# Antibody Fv design against a DUF2087 domain-containing protein

The target is a DUF2087 domain-containing protein from a Bacillota bacterium.

Target sequence: MMDLLRQELKDYMDSEDRLLVWPCGRRYRDLALEYIASKFETGRSYTLQEVNAIINRFHSFDQAAMLRSELFENGLLDCTSDGSEYWKVGP

Starting Fv, numbered sequentially along each chain: VH: EVKLEESGGGLVQPGGSMKLSCVASGFTYNIYYVNWVRQSPEKGLEWVAEINNLPYRTGTHYAESVKGRFTISRDDSKSSVYLQMNNLRPEDTGIYYCTRTLQRYGTYWGQGTLVTVSA VL: DIVLTQSPASLAVSLGQRATISCRASESLSDIIKDDLNWFQQKPGQPPKLLIYSASNLASGVPARFSGSGSGTDFSLNIHPMEEDDIAMYFCQQDFKIPWTFGGGTKLEIK

Predicted complex (target, then binder):
């Protein structure tokens, strides 16, 4: 499953499995967010700092806050109203 | 051999309802986008609706001309995608194709099912 | 909505010669590294078949006489040499932005 995501995204990724650029097209954005979401564990709680650290490990364009917001807006991560705790939304 | 097979088309009066089915077989991957695309002499090829199967979510999207009237859904246990069409109009007449794609693995089309909406 | 304008609407080409079909988008289809334009072939009574994806990549099982080029807003499908099996309708399609849209089609015939 993740091999299919990586194959579809390969032109947007470096040799260290990081996204090089935020895609402009809707389908590649969908896949990029799924790829980043795959790096989070279901049933685990994360602080804001931990979320950013994971996101920063898998992209190289210094946009962790934007990507975190996209993950939330697309229903892939959720958080408490005060933003103190994040978790992965499961299938 | 990969296959997509549509069914459920036919003749219906304006205001009526119809449900189309698309059954997939022979696919070895489970991340995909399924689209309904219709074709008529007047409008050519026209995208209708999309449902995706992404690892952590499912999303649906509709053309403005069908939003609120059509509902796309899936039943993974039957390898099937459905298009429920309500309040049908003559403008909805055409051959309805289901397509299944993941960009690198290509795009597959079924043979199509004819929907005729006529008074 | 992104409008795709194909030209010509109809084209007749002698066997062995080059056929060129153009597709112009009303806005850029550039997705940084790729261009989100696809080409399809449709023979009578059959569904469309993918020929070219991402502007220039040949789909699996498609003969090398088909090629795609262009970027941004201007794209071309090229068939050389023209063969009898290539008589069909040809459509461009964008999957950059919802709603997905198609060109009006080009009918390709033998001269």

All structures and binding effects described here are inferred by computation, and none has been observed experimentally.

Trial 1. VH Y29→I + L54→Y + Y56→R is predicted to bind far worse than the starting design, which remains the parent. In the parent, VH Y29 of CDR-H1 rests on target L4, and VH L54 of CDR-H2 lies against target D30 and E34. VH Y56 makes a backbone hydrogen bond to target E34 and packs against E34, A37, S38 and K88. The variant has no reliable pose, so its contacts cannot be read. Reshaping three contact residues at once may disrupt the fit, but the loss cannot be assigned to any one of them.

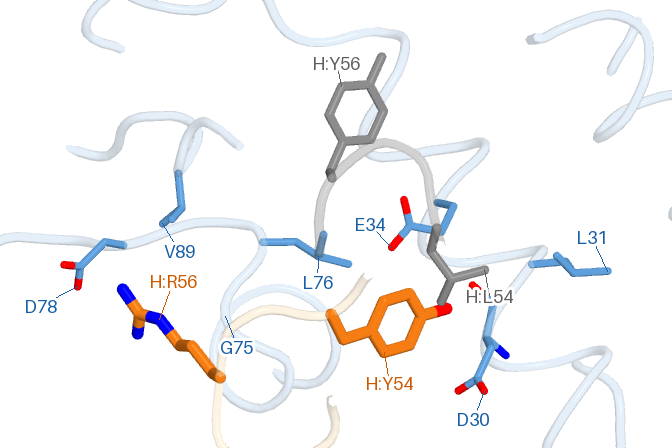
VH L54→Y and Y56→R, with the variant laid onto the parent's pose near target D30, L31, E34 and L76; old side chains are gray, new ones orange and target residues blue. Throughout, dashed lines are the polar contacts of just the one model drawn; the text follows the consensus of the predictions, so the two can differ.

Trial 2. VH R57→Y, in CDR-H2, ranks lower than the parent and is dropped. The arginine forms salt bridges with target D30 and E34, hydrogen-bonds to the D30 backbone and to N74, and packs on N74 and L76. Tyrosine keeps only the L76 contact. VH Y33 also loses its hydrogen bond to target D30 and VH P55 leaves target L5, although VH R104 gains contacts with target Q7 and K10. This acidic patch appears to need a positive group that can donate several hydrogen bonds, which a neutral ring cannot supply.

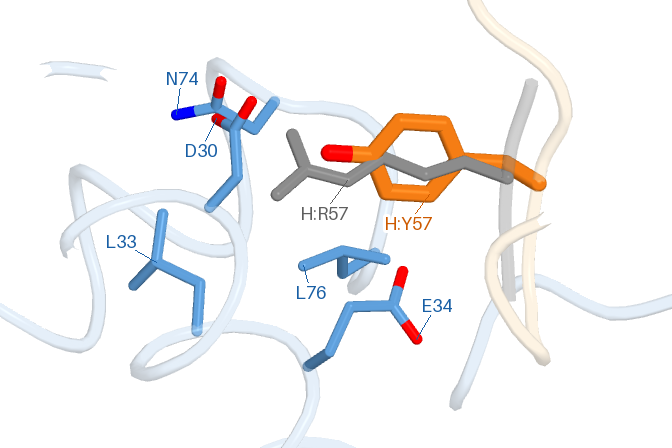
VH R57→Y beside target D30, E34, N74 and L76.

Trial 3. VH Y105→D, in CDR-H3, is predicted to improve binding, and the variant becomes the parent. The tyrosine only grazes target L4 and E8, and the aspartate has no persistent contact with the target. Elsewhere, VH I31 loses its packing on target L5. The contacts do not explain the gain, though an indirect effect on the loop is possible.

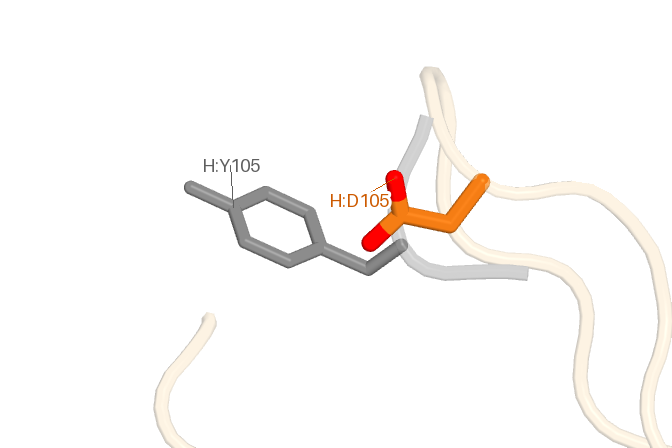
VH Y105→D, with the old binder laid onto the new pose and no target residue close enough to be drawn.

Trial 4. With VL W100→D, in CDR-L3, the Fv is expected to be a stronger binder, and the change is carried forward. The tryptophan packs on target R27 in the starting design but has no lasting contact in the current parent. Aspartate forms salt bridges with both target R26 and R27. In addition, VH E50 regains a salt bridge with target R27, VL K34 regains a hydrogen bond to target Y28, and VH I31 picks up target M1. The likely benefit is that a small acid complements two adjacent arginines where the large ring contributed little.

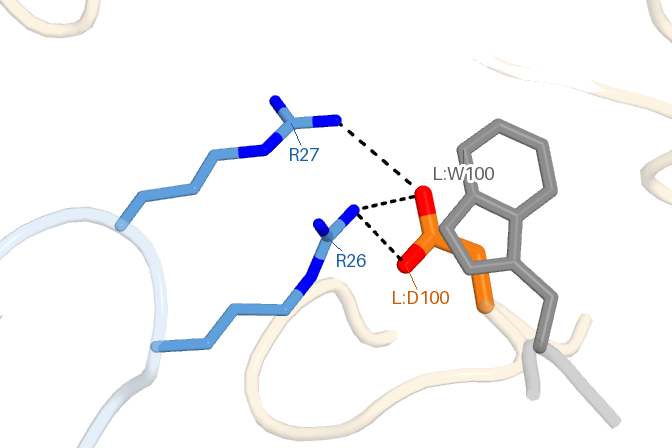
VL W100→D beside target R26 and R27.

Trial 5. VH P55→E, in CDR-H2, is predicted to diminish binding sharply, so the parent stands. Proline packs against target M1, L5 and E34. Glutamate loses that packing and makes only a backbone hydrogen bond to E34, while VH I31 loses target M1. A carboxylate is probably ill suited to a site made of hydrophobic side chains and another acid. Removing proline also frees the backbone, which may loosen the loop.

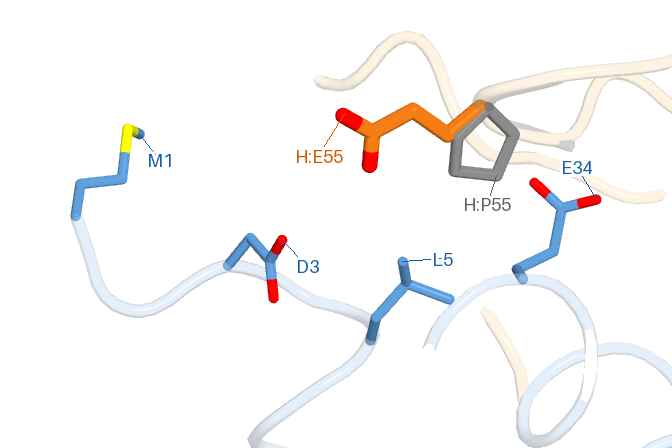
VH P55→E near target M1, D3, L5 and E34.

Trial 6. VH Y33→S, in CDR-H1, ranks far lower than the parent and is not kept. Tyrosine does two jobs here, packing against target R27 and hydrogen-bonding to target D30. Serine also has a hydroxyl, but it makes no such bond and only brushes R27. VH Y29 loses its contact with target L4, and VH L54 its contact with target D30. The ring seems to matter both as a packing surface and as the spacer that brings the hydroxyl within reach of D30.

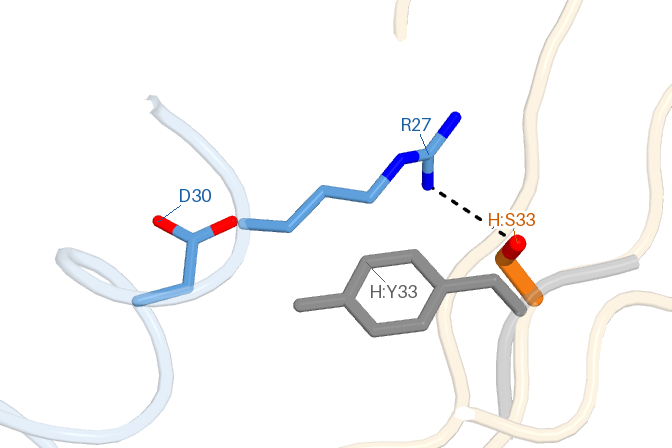
VH Y33→S beside target R27 and D30.

Trial 7. VH P55→Y is predicted to impair binding, and proline stays. Tyrosine packs on target M1 and M2 and makes a backbone hydrogen bond to E34, but gives up proline's packing on L5 and E34. VH I31 again loses target M1. The penalty is smaller than with glutamate, perhaps because tyrosine retains some hydrophobic contact. Both results suggest that the site prefers proline's compact shape or its restraint on the backbone.

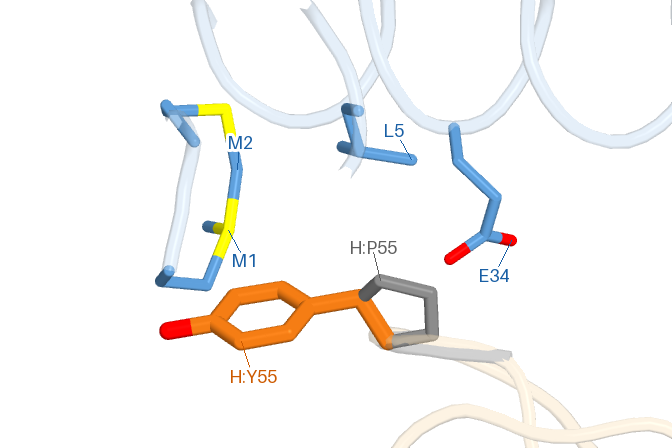
VH P55→Y near target M1, M2, L5 and E34.

Trial 8. VL I33→H, in CDR-L1, leaves predicted binding about the same, and the parent is retained. Isoleucine lies against target D11 and Y12, whereas histidine holds no consistent contact. The rest of the loop adjusts, with VL D31 and I32 both gaining packing on target Y12. Meanwhile, VL D31 loses its backbone hydrogen bond to target Y12, VL I32 leaves target C24, and VL K34 stops packing on target D11. These exchanges may roughly cancel, which suggests that the isoleucine's own contacts are replaceable.

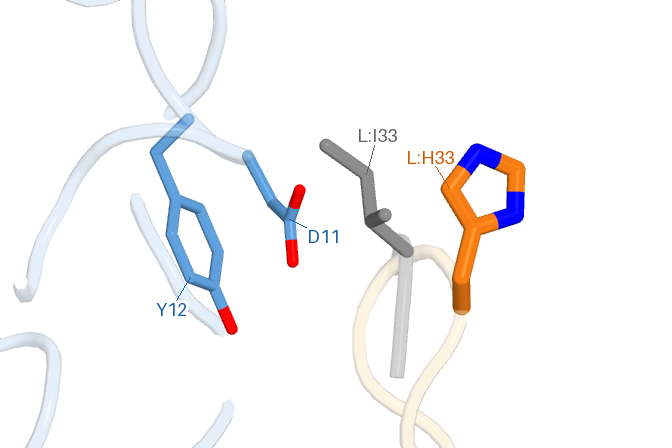
VL I33→H beside target D11 and Y12.

Trial 9. VH L54→I is expected to give a much weaker binder and is set aside. Leucine packs on both target D30 and E34, but its isomer reaches only E34. Nearby VH Y56 also loses its backbone hydrogen bond to target E34 and its packing on E34 and A37. Isoleucine branches closer to the backbone, and this may shift CDR-H2 against the target helix. Matching size and hydrophobicity appears insufficient at this position, where shape affects the neighbors too.

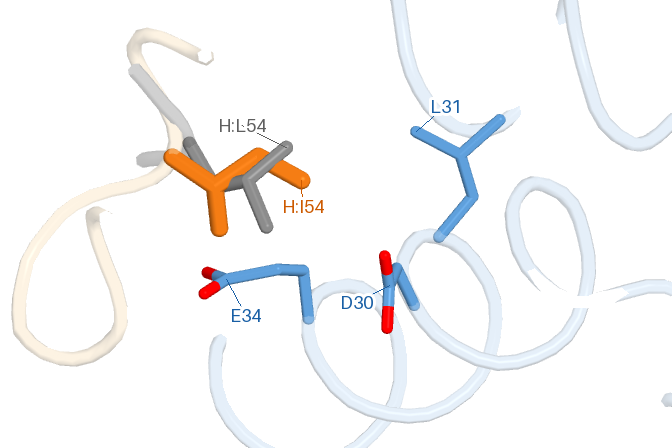
VH L54→I near target D30, L31 and E34.

Trial 10. VL S30→N + K97→A + I98→L is predicted to boost binding, and all three changes pass into the new parent. VL position 30, in CDR-L1, makes only glancing contact with target C24 before and after. In CDR-L3, VL position 97 stays at the fringe of target R26, and VL L98 packs on R26 as isoleucine did. VL D31 loses one hydrogen bond to target Y12. The contacts offer no clear explanation. Removing a lysine near an arginine could ease repulsion, but none of the three changes is tested alone.

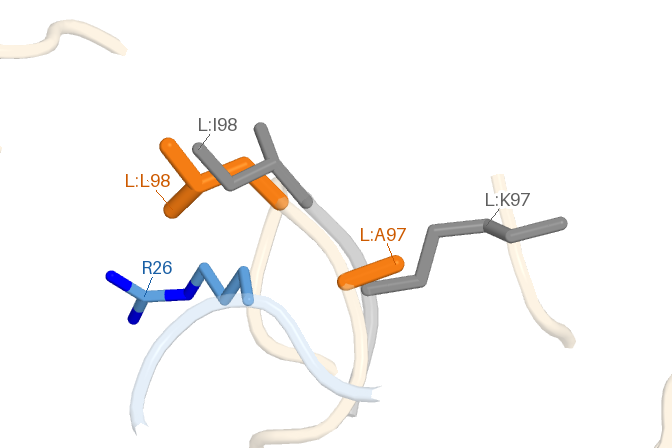
VL K97→A and I98→L beside target R26.

Trial 11. VH R104→S, in CDR-H3, is predicted to bind worse, so arginine is kept. Arginine packs along target Q7 and E8 and makes a backbone hydrogen bond to E8. Serine retains that bond and the Q7 contact, and trades the packing on E8 for a further hydrogen bond to it. The extra bond apparently does not make up for a long side chain lying against the helix. Arginine's charge may also help near E8, although no salt bridge is modelled.

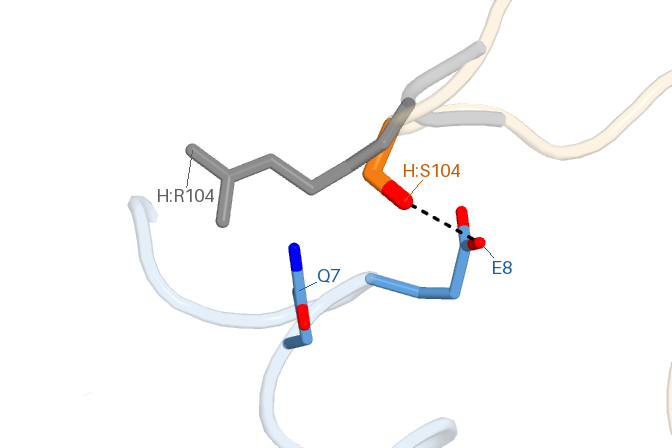
VH R104→S beside target Q7 and E8.

Trial 12. VL K34→Q + D36→F + A97→P ranks lower, leaving the parent in place. In CDR-L1, VL K34 forms a salt bridge with target D11, hydrogen-bonds to Y28, and packs on D11, Y12 and Y28. Glutamine keeps the packing on Y28 and hydrogen-bonds to Y12, but loses D11. VL F36 packs on target G25 and Y28, which the aspartate scarcely reaches, and VL P97 has no steady contact. VL D31 gains packing on target Y12 and swaps its backbone hydrogen bond to it for another, while VH Q103 and R104 both lose their backbone bonds to target E8. The lost salt bridge and CDR-H3 bonds plausibly outweigh the new packing, though the three changes cannot be separated.

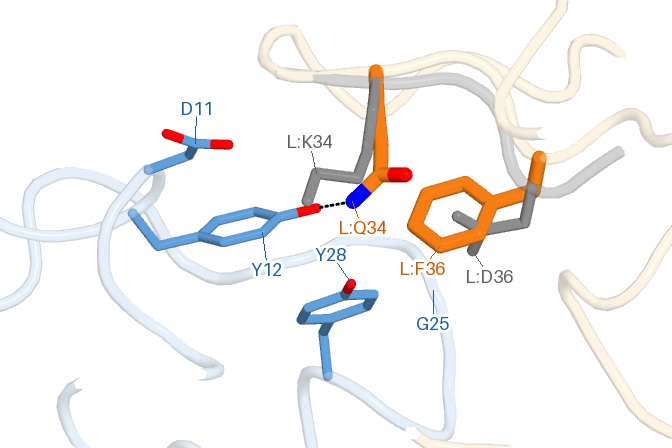
VL K34→Q and D36→F near target D11, Y12, G25 and Y28.

Trial 13. VL L98→W is predicted to diminish binding and goes no further. Both side chains pack on target R26, so the larger ring gains no new partner. On the other chain, VH Q103 loses its backbone hydrogen bond to target E8. The added bulk may nudge the whole Fv, but the local contacts do not account for the result.

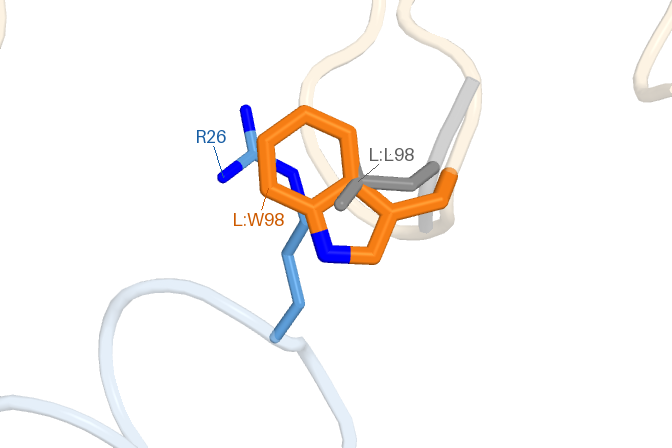
VL L98→W beside target R26.

Trial 14. VH Y33→E is expected to be a far weaker binder, and tyrosine remains. Glutamate forms salt bridges with target R26 and R27, but loses tyrosine's packing on R27 and its hydrogen bond to D30. Elsewhere, VH R57 gains packing on target N74 and VL D31 a hydrogen bond to target Y12. The arginines already have acidic partners in VH E50 and VL D100, so another acid may add little while repelling target D30. As with serine, the common loss is the ring and its bond to D30, for which new salt bridges seem a poor substitute.

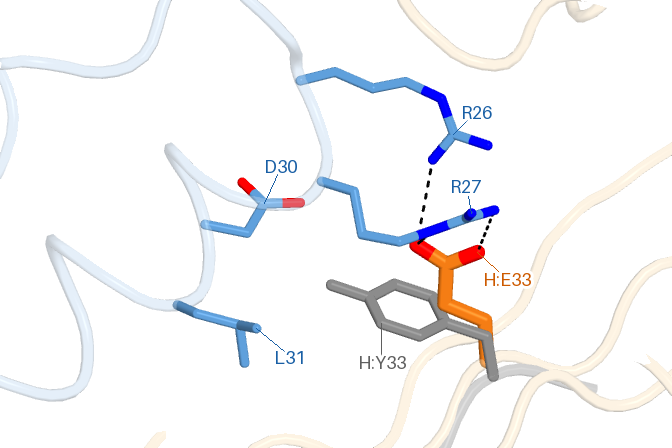
VH Y33→E near target R26, R27, D30 and L31.

Trial 15. VH R104→S + VL I32→V + VL I33→N is predicted to impair binding and is not adopted. VH S104 hydrogen-bonds to target E8 and keeps the backbone bond, but packs on neither Q7 nor E8. VL V32 holds target V21 and exchanges C24 for Y12, while VL N33 loses Y12 and only skims D11. VL D31 gains contacts with target Y12 and VH R57 with target N74, but VH P55 and Y56 both lose target M2. Since VH R104→S ranks lower by itself, it probably contributes here, and the effect of the two VL changes is unresolved.

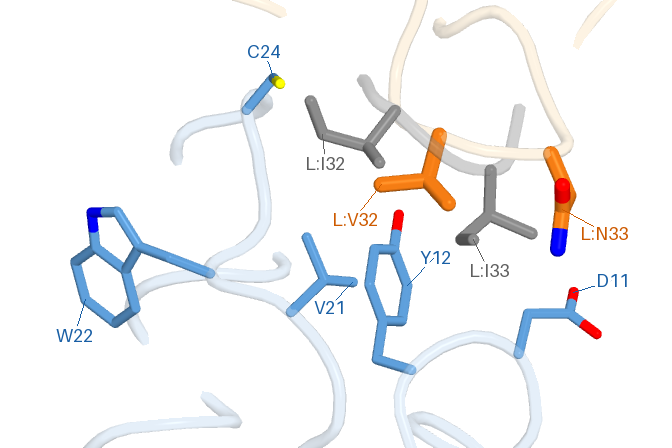
VL I32→V and I33→N near target D11, Y12, V21 and C24.

The best design overall is the parent from trial 10, which carries VH Y105→D + VL S30→N + VL K97→A + VL I98→L + VL W100→D. It is predicted to bind far better than the starting Fv, and its interface is modelled with confidence.

Final Fv: VH: EVKLEESGGGLVQPGGSMKLSCVASGFTYNIYYVNWVRQSPEKGLEWVAEINNLPYRTGTHYAESVKGRFTISRDDSKSSVYLQMNNLRPEDTGIYYCTRTLQRDGTYWGQGTLVTVSA VL: DIVLTQSPASLAVSLGQRATISCRASESLNDIIKDDLNWFQQKPGQPPKLLIYSASNLASGVPARFSGSGSGTDFSLNIHPMEEDDIAMYFCQQDFALPDTFGGGTKLEIK

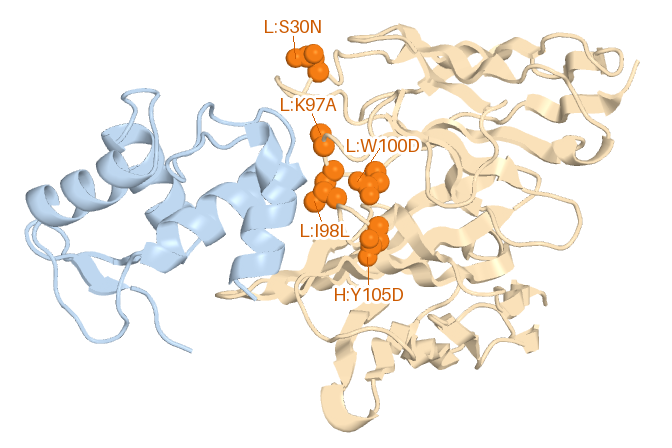
The final complex, with the target in pale blue, the binder in pale orange and the side chains that differ from the start as orange spheres.

The predictions favor a binder that answers two oppositely charged patches on this target. Target R26 and R27 suit the acids at VL D100 and VH E50, with a medium-sized aliphatic residue at VL 98 packing on R26. Target D30 and E34 suit the arginine at VH 57. Between the patches, VH 33 needs a tyrosine that lies against R27 and reaches D30.

Along the helix bearing target E34, the models prefer CDR-H2 as it stands, with leucine at VH 54, proline at VH 55 and tyrosine at VH 56, although the last is never changed alone. At target Q7 and E8, they favor the long arginine at VH 104, and the best design keeps the CDR-H3 backbone bonds to E8. It also keeps VL K34 paired with target D11, and VL D31 and F96 against target C24 and G25, none of them tested singly. VL 33 appears more tolerant, and the peripheral VH 105 does better as aspartate than as tyrosine.

The changes the predictions advise against are a short or acidic residue at VH 33, isoleucine at VH 54, replacing the proline at VH 55, removing the arginine at VH 57 or 104, and extra bulk at VL 98. A new salt bridge looks most useful where the old side chain does little, and it appears unlikely to repay the loss of a residue that already packs and hydrogen-bonds well.